A phenylalanine on one of the target's strands lay under the nanobody's CDR3, within a site that also took in the N-terminal strand and nearby loops. The target was a cyanophage baseplate Pam3 plug gp18 domain-containing protein from Asaia, possibly just one domain of it. All structures and binding effects here are model predictions, and experiments might show otherwise.

Target sequence: MTGIIPLTATPYQTLNIVLDGQNIRLDVQQRRTGVYLNVWLNDVQVVAGALALTDTYIVRAAYLGLPGDFAFIDLQGSDDPDYSGFGTRWFLFYSGA

Starting nanobody: QVQLQESGGGLVQAGGSLRLSCAASGRTFSDMNFGWYRQAPGKERELVATIFSNGIPNYADSVRGRFTIARDNAKNTVYLQMNSLNPEDTAVYYCNAHRLYPASLKLEAYWGQGTQVTVSS

Modelled complex:
């Protein structure tokens, strides 16, 4: 499946979602150098501190057992995401295998 | 090649409910995702809710617990049930259909013309 994961325009947030039948906890964190993701699959952390860059998948590691991957899409250009634009300019997508 | 038409907007008092509908036509449906966005006067458009092609919904925090998105594949229609409305929900609501192509990260997106929702205090 593919679709938007709604985010709030805040520097830190944690989401608990079901993606492709798996329990995913997603931590989205604005740091000085960019937006970073932490991902837990069924309560086991499988991604720590993956940097979100424009127009590319964030995890890029199918061997970690994740059912898919995440990407930010910039609707107004091709810039890396910033928390102030969540929900308006930068949209987090999930794309399953 | 996909056309979307919203309906169900209107004027409602705070605490009330409305159900928006989005009828999809053209070459659509089962492999696309849908969403509802809203834009209040003087503000940027924001995401309200999405529903994956497999029927799993996601909500913005500001509407979680009050709004419900659903899809009816037989009628090619997506619904947004809005309960416990408050004046901050006043906006033009837009339906969106989209498909992300995973290999290229290209977004195919279609938009409706919008329906006005006004919540009076």
């Amino acid at each position: 499946m593919t679709g938007i994961i709604p985010l709030t325009a805040t520097p830190y947030q944690t989401l608990n979602i079901v993606l492709d039948g798996q329990n995913i906890r997603l931590d989205v964190q604005q740091r000085r150098t960019g937006v970073y993701l932490n991902v837990w699959l069924n309560d086991v952390q499988v991604v720590a501190g993956a940097l979100a860059l424009t127009d590319t998948y964030i995890v890029r590691a199918a061997y970690l057992g994740l059912p898919g991957d995440f990407a930010f899409i910039d609707l107004q250009g091709s810039d890396d995401p910033d928390y102030s634009g969540f929900g308006t300019r930068w949209f987090l997508f999930y794309s399953g295998a | 090649q996909v056309q979307l038409q919203e309906s169900g907007g209107g004027l409602v008092q705070a605490g009330g409910s409305l159900r928006l509908s989005c009828a999809a036509s053209g070459r659509t449906f089962s492999d696309m995702n849908f969403g509802w966005y809203r834009q209040a006067p003087g503000k940027e458009r924001e995401l309200v809710a999405t529903i994956f092609s497999n029927g799993i919904p996601n909500y913005a925090d500001s509407v979680r617990g009050r709004f419900t998105i659903a899809r009816d594949n037989a009628k090619n229609t997506v619904y947004l049930q809005m309960n416990s409305l408050n004046p901050e929900d006043t906006a033009v609501y837009y339906c969106n259909a989209h498909r992300l192509y995973p290999a290229s990260l290209k977004l195919e997106a279609y938009w409706g013309q919008g329906t006005q929702v006004t919540v009076s205090s």

Numbering is sequential along each chain, with no antibody scheme applied. Every mutation was made in the binder.

## Step 1: Along CDR3

Histidine 98 to tryptophan, leucine 100 to isoleucine, leucine 105 to threonine and leucine 107 to tyrosine came together. His98, Leu100 and Leu107 had shared the target's Phe93, while Leu105 lay against its Asp55 to Tyr57 loop and Ala71. The model predicted impaired binding. No reliable pose emerged, and the fault could not be assigned to any one mutation.

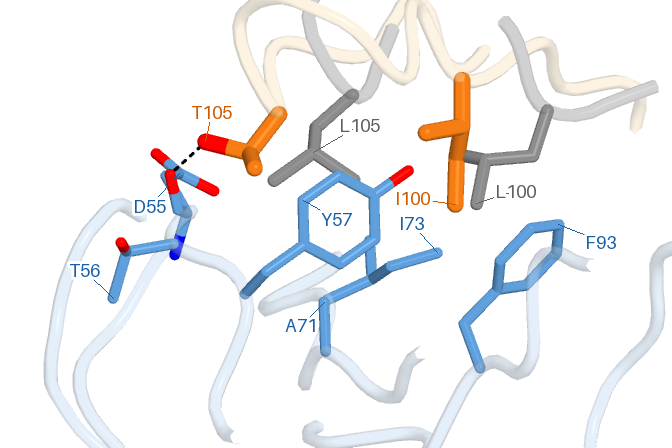
Leucine 105 to threonine and leucine 100 to isoleucine near target Tyr57, Ile73 and Phe93, with old side chains gray, new ones orange and target residues blue. Each close-up shows one of several predicted models, with close polar atoms joined by dashes; some don't hold up in repeat predictions, and the text doesn't count them.

## Step 2: Along CDR2

This step combined threonine 50 to aspartate, asparagine 54 to glycine, isoleucine 56 to leucine and tyrosine 59 to arginine. Thr50 had packed against target Ile4 and hydrogen-bonded to its backbone, Asn54 and Ile56 touched Met1, and Tyr59 grazed Pro6. The variant was predicted to engage less tightly than the running best. Its placement was uncertain. A carboxylate beside Ile4 could be costly, but that mutation was not isolated.

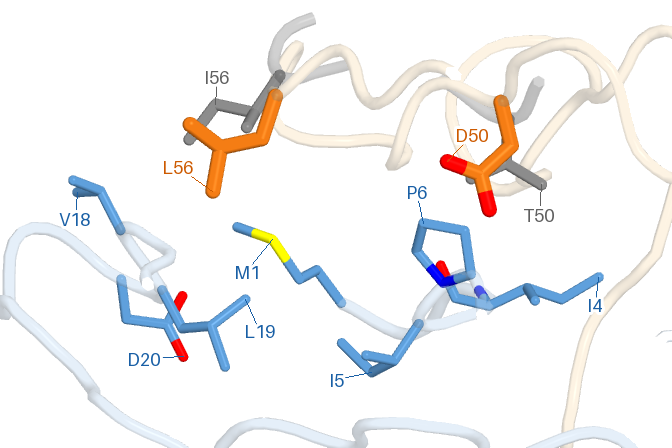
Threonine 50 to aspartate and isoleucine 56 to leucine near target Met1, Ile4 and Pro6.

## Step 3: Position 100

Leucine 100 to serine replaced a side chain resting on target Ile73 and Phe93. This was a weaker binder in the model, with no dependable pose. Serine was probably too small and polar to cover that hydrophobic patch.

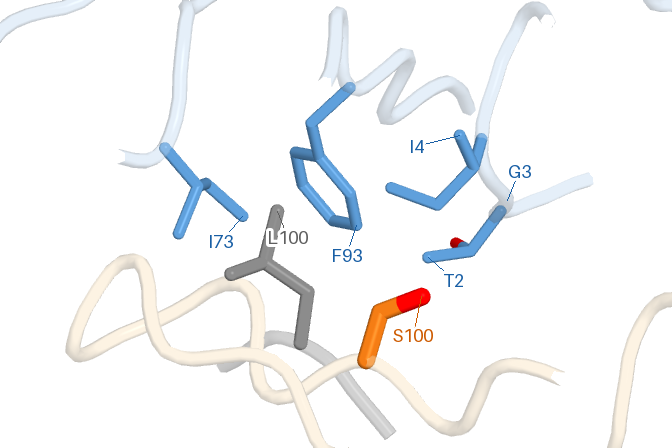
Leucine 100 to serine beside target Ile73 and Phe93.

## Step 4: Position 52

Phenylalanine 52 to methionine removed a ring lying across target Met1, Thr2, Gly3 and Leu19. The mutation was expected to weaken binding, and the model could not settle on a complex. Glycine leaves a strand's backbone exposed, which may suit a flat ring better than a flexible chain.

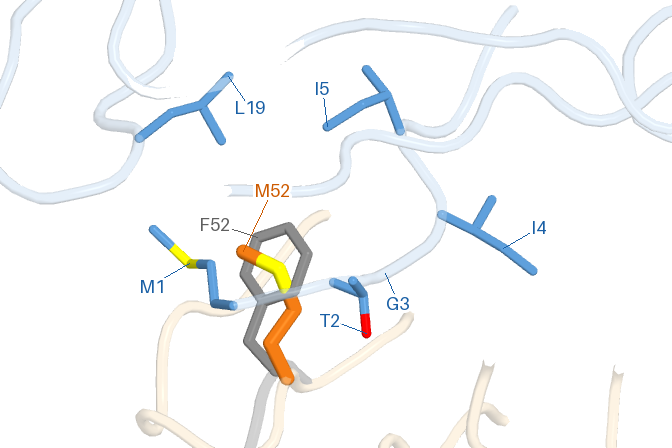
Phenylalanine 52 to methionine, laid onto the earlier pose, with target Met1 to Ile5 and Leu19.

## Step 5: Position 105

Leucine 105 to tryptophan changed the residue nestled against target Asp55, Thr56, Tyr57 and Ala71. Modelled binding was impaired, and no convincing pose remained. The indole may have been too large for the space.

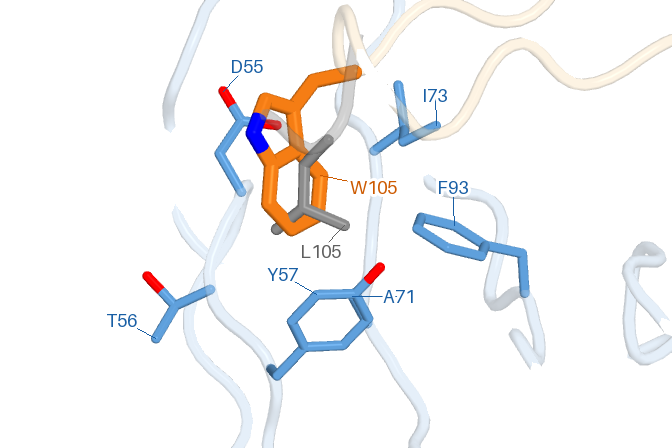
Leucine 105 to tryptophan near target Asp55, Thr56, Tyr57 and Ala71.

## Step 6: Position 52 again

Phenylalanine 52 to leucine put a branched side chain where the ring had covered the target's N-terminus and Leu19. The variant was predicted to hold less tightly than the running best, and could not be placed reliably. Taken with the methionine result, this suggested that hydrophobicity alone could not replace the ring's breadth.

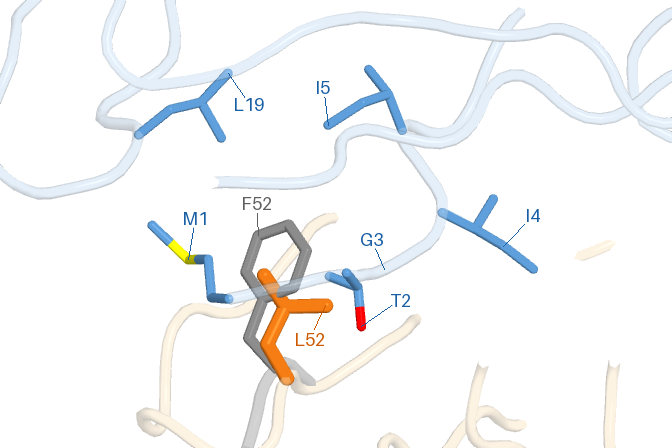
Phenylalanine 52 to leucine, laid onto the earlier pose, with target Met1 to Ile5 and Leu19.

## Step 7: Position 98

Histidine 98 to leucine altered a contact with target Ile4 and Phe93. The result was computed to be about equally effective, and was not kept. The pose shifted, with Leu98 now meeting Ile4 and Phe91. Binder Leu100 traded Ile73 for Gly3, while Pro102 and Leu105 reached Phe93, so gains and losses may have cancelled.

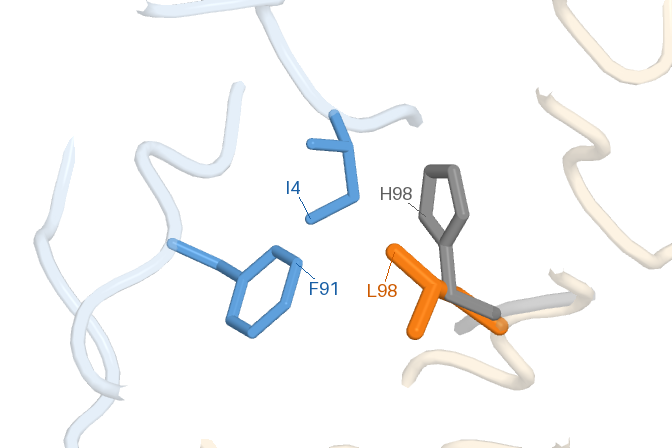
Histidine 98 to leucine, with the old binder laid onto the new pose, beside target Ile4 and Phe91.

## Step 8: Across the CDRs

Asparagine 33 to valine, asparagine 58 to aspartate, proline 102 to histidine and leucine 105 to valine were combined. Asn33 had hydrogen-bonded to the target's Thr2 backbone, and the Pro102 backbone to Tyr57. Asn58 touched Pro6, and Leu105 the Asp55 to Tyr57 loop. Weaker binding was expected, and the pose was unresolved. Valine cannot make Asn33's side-chain hydrogen bond, though any of the mutations could have contributed.

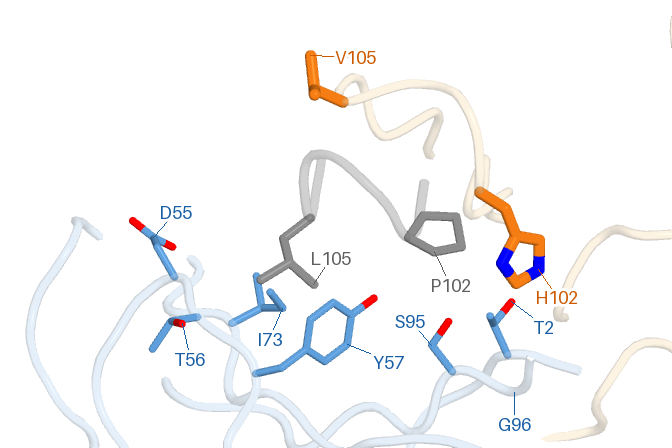
Leucine 105 to valine and proline 102 to histidine, laid onto the earlier pose, near target Asp55, Thr56 and Tyr57.

## Step 9: CDR2 and CDR3

Isoleucine 56 to asparagine came with proline 57 to threonine, serine 104 to threonine and glutamate 108 to aspartate. Only Ile56 had a steady target contact, with Met1. The model indicated impaired binding and offered no trustworthy pose. Lost hydrophobic packing or a loop loosened without its proline could each explain this.

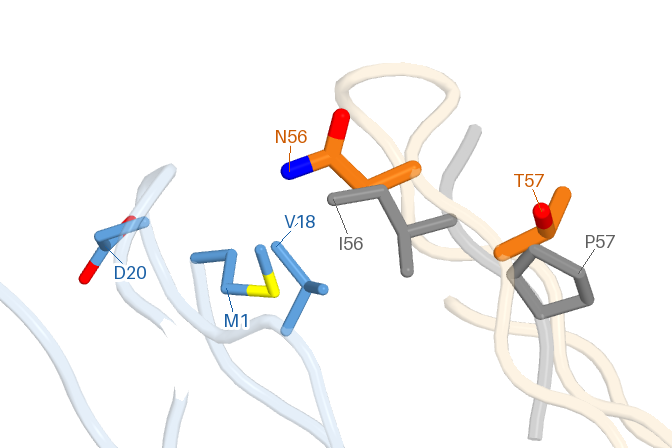
Isoleucine 56 to asparagine and proline 57 to threonine near target Met1, Val18 and Asp20.

## Step 10: Position 105 again

Leucine 105 to threonine was now tried alone, against the target's Asp55 to Tyr57 loop and Ala71. This binder was predicted to engage less tightly than the running best, still the starting design. No firm pose was found. Since both smaller and larger replacements fared poorly, leucine's size and shape seemed to matter.

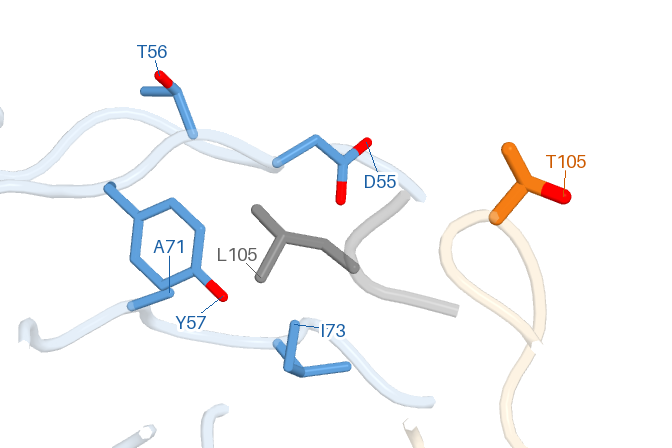
Leucine 105 to threonine, laid onto the earlier pose, near target Asp55, Thr56, Tyr57 and Ala71.

## Step 11: Position 53

Serine 53 to aspartate changed a CDR2 residue with no persistent target contact. The variant was a far stronger binder in the model and became the running best. Asp53 hydrogen-bonded to the backbone of target Thr2, probably helping to fasten the N-terminal strand where serine had not.

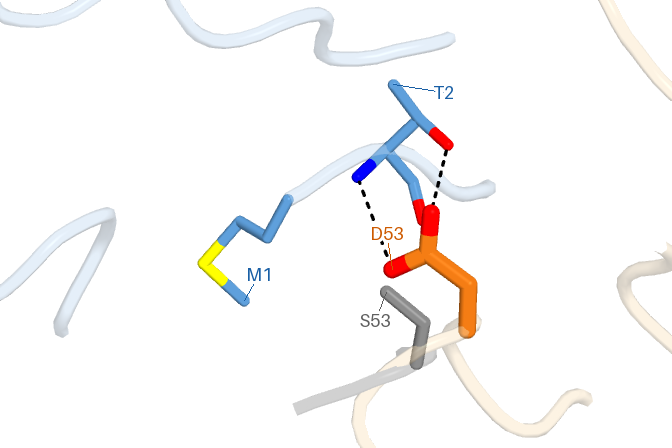
Serine 53 to aspartate beside target Met1 and Thr2.

## Step 12: CDR2 with position 98

Aspartate 53 to serine was combined with isoleucine 56 to arginine, proline 57 to alanine and histidine 98 to asparagine. Asp53 had bonded to target Thr2, Ile56 touched Met1, and His98 met Ile4 and Phe93, while Pro57 had no steady contact. Binding was expected to be much weaker, and the pose became uncertain. Undoing the previous gain probably contributed, with the other mutations' share unknown.

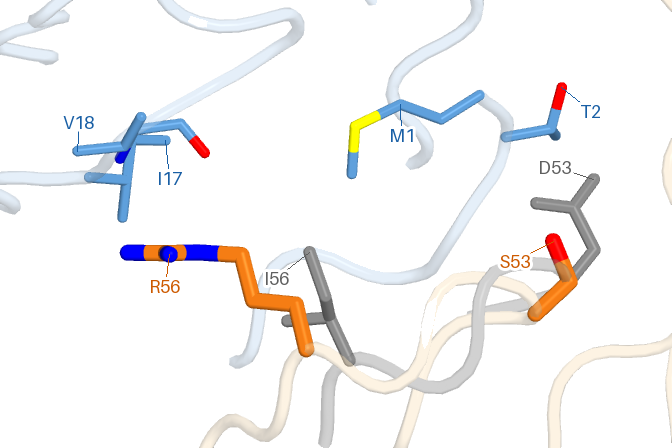
Isoleucine 56 to arginine and aspartate 53 to serine near target Met1 and Thr2.

## Step 13: Position 54

Asparagine 54 to glutamate added a charge to a residue packed against target Met1. Predicted binding was badly impaired. Glu54 still touched Met1, but the backbone hydrogen bond that the running best made between framework Leu47 and target Gly87 disappeared. The local contacts did not explain so large a drop.

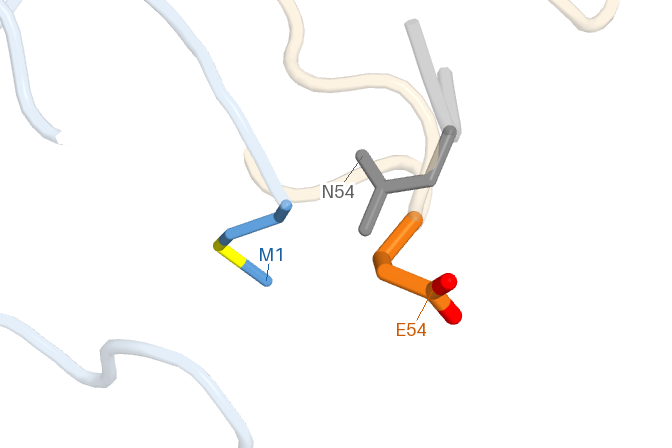
Asparagine 54 to glutamate beside target Met1.

## Step 14: Position 98 again

Histidine 98 to phenylalanine put a nonpolar ring against target Ile4 and Phe93. The binder was modelled as engaging less tightly than the running best. Phe98 kept those contacts and added Gly3, but binder Leu100 lost Ile73. Leucine at 98 had cost that contact too, with no net penalty, so the larger ring may simply have fitted less well.

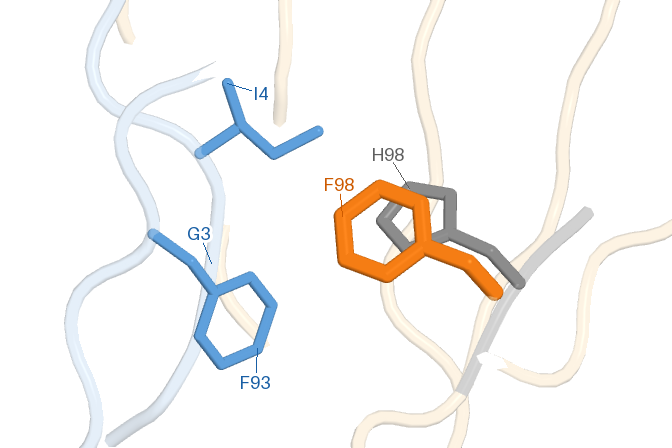
Histidine 98 to phenylalanine with target Gly3, Ile4 and Phe93.

## Step 15: Position 100 again

Leucine 100 to tyrosine enlarged the side chain over target Ile73 and Phe93. This was computed to be a much weaker binder. Tyr100 kept both contacts, reached Thr2 and hydrogen-bonded to Tyr57. However, framework Leu47 lost Phe91 and its bond to Gly87, and binder Asp61 lost its bond to Thr8. The extra bulk may have levered the framework away.

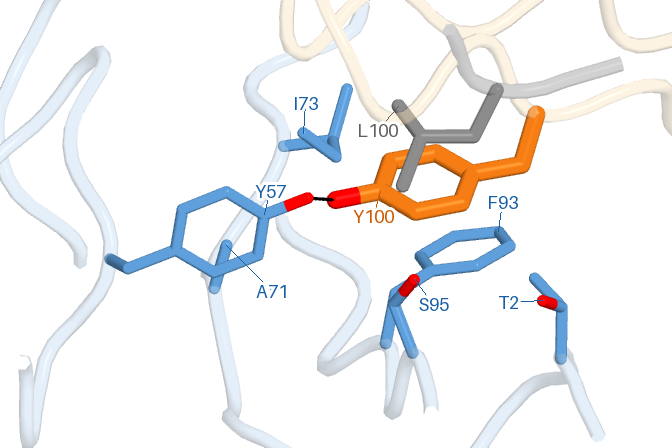
Leucine 100 to tyrosine with target Thr2, Tyr57, Ile73 and Phe93.

## Step 16: All three CDRs

Asparagine 33 to serine, asparagine 54 to glutamate, serine 104 to threonine and leucine 107 to isoleucine came together. Asn33 had bonded to the target's Thr2 backbone, Asn54 touched Met1, and Leu107 by now met Ile73 and Phe93. Ser104 had no steady contact. Tighter binding was expected, and all four were carried forward. Each position kept its contacts, while binder Phe52 gained Tyr94 and Leu100 lost Ile73. No single mutation could be credited, and Glu54, so costly alone, evidently depended on its context.

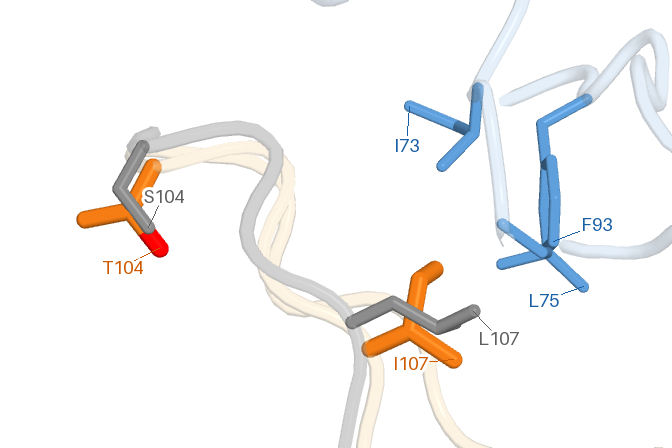
Leucine 107 to isoleucine and serine 104 to threonine, with target Ile73, Leu75 and Phe93.

## Step 17: Position 58

Asparagine 58 to glycine removed a side chain packed against target Pro6. The model predicted greatly improved binding, and the mutation was kept. Gly58 only brushed Pro6, so no new contact at this position explained the gain. Removing the amide may have eased crowding or let the backbone relax.

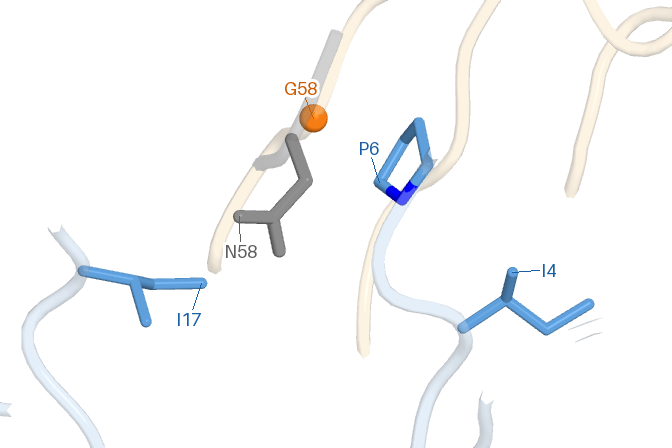
Asparagine 58 to glycine near target Ile4, Pro6 and Ile17.

## What this target wants

The overall best came from step 17, carrying Ser33, Asp53, Glu54, Gly58, Thr104 and Ile107. It had a confidently modelled interface and was predicted to bind far better than the start.

Final nanobody: QVQLQESGGGLVQAGGSLRLSCAASGRTFSDMSFGWYRQAPGKERELVATIFDEGIPGYADSVRGRFTIARDNAKNTVYLQMNSLNPEDTAVYYCNAHRLYPATLKIEAYWGQGTQVTVSS

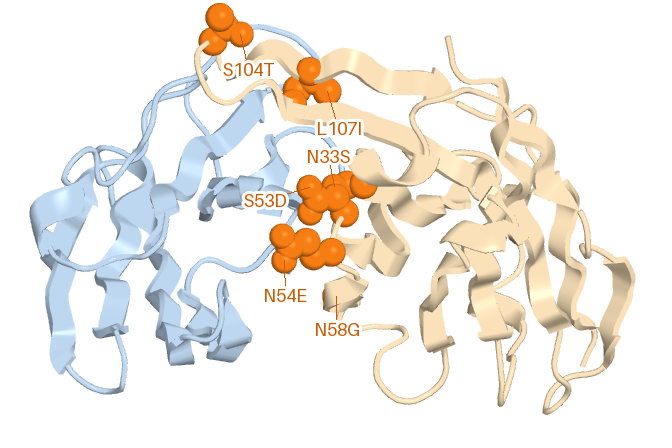
The whole final complex, with the target pale blue, the binder pale orange and side chains that differ from the start as orange spheres.

The predictions favored holding the target's N-terminal strand by its backbone, with binder Ser33 and Asp53 bonding to Thr2 and Thr50 to Ile4. They favored an aromatic ring at binder position 52 over that strand, and glycine at 58 beside target Pro6. Binder Ile56 and Glu54 covered Met1, although Glu54 sat near the like charge of target Asp20 and had no demonstrated benefit of its own.

In CDR3, the model preferred moderately sized side chains around target Phe93: histidine at 98 (leucine did about as well), leucine at 100, and leucine or isoleucine at 107. It also favored leucine at 105 against the target's Asp55 to Tyr57 loop, where the Pro102 backbone bonded to Tyr57. The framework contributed too, with Tyr37 and Leu47 on target Phe91, Leu47 bonding to Gly87, Glu44 against Thr88 and Asp61 bonding to Thr8.

The predictions argued against replacing the ring at binder position 52 with an aliphatic chain, putting larger aromatics at 98, 100 or 105, shrinking 100 or 105 to small polar residues, or gaining local contacts at the framework's expense.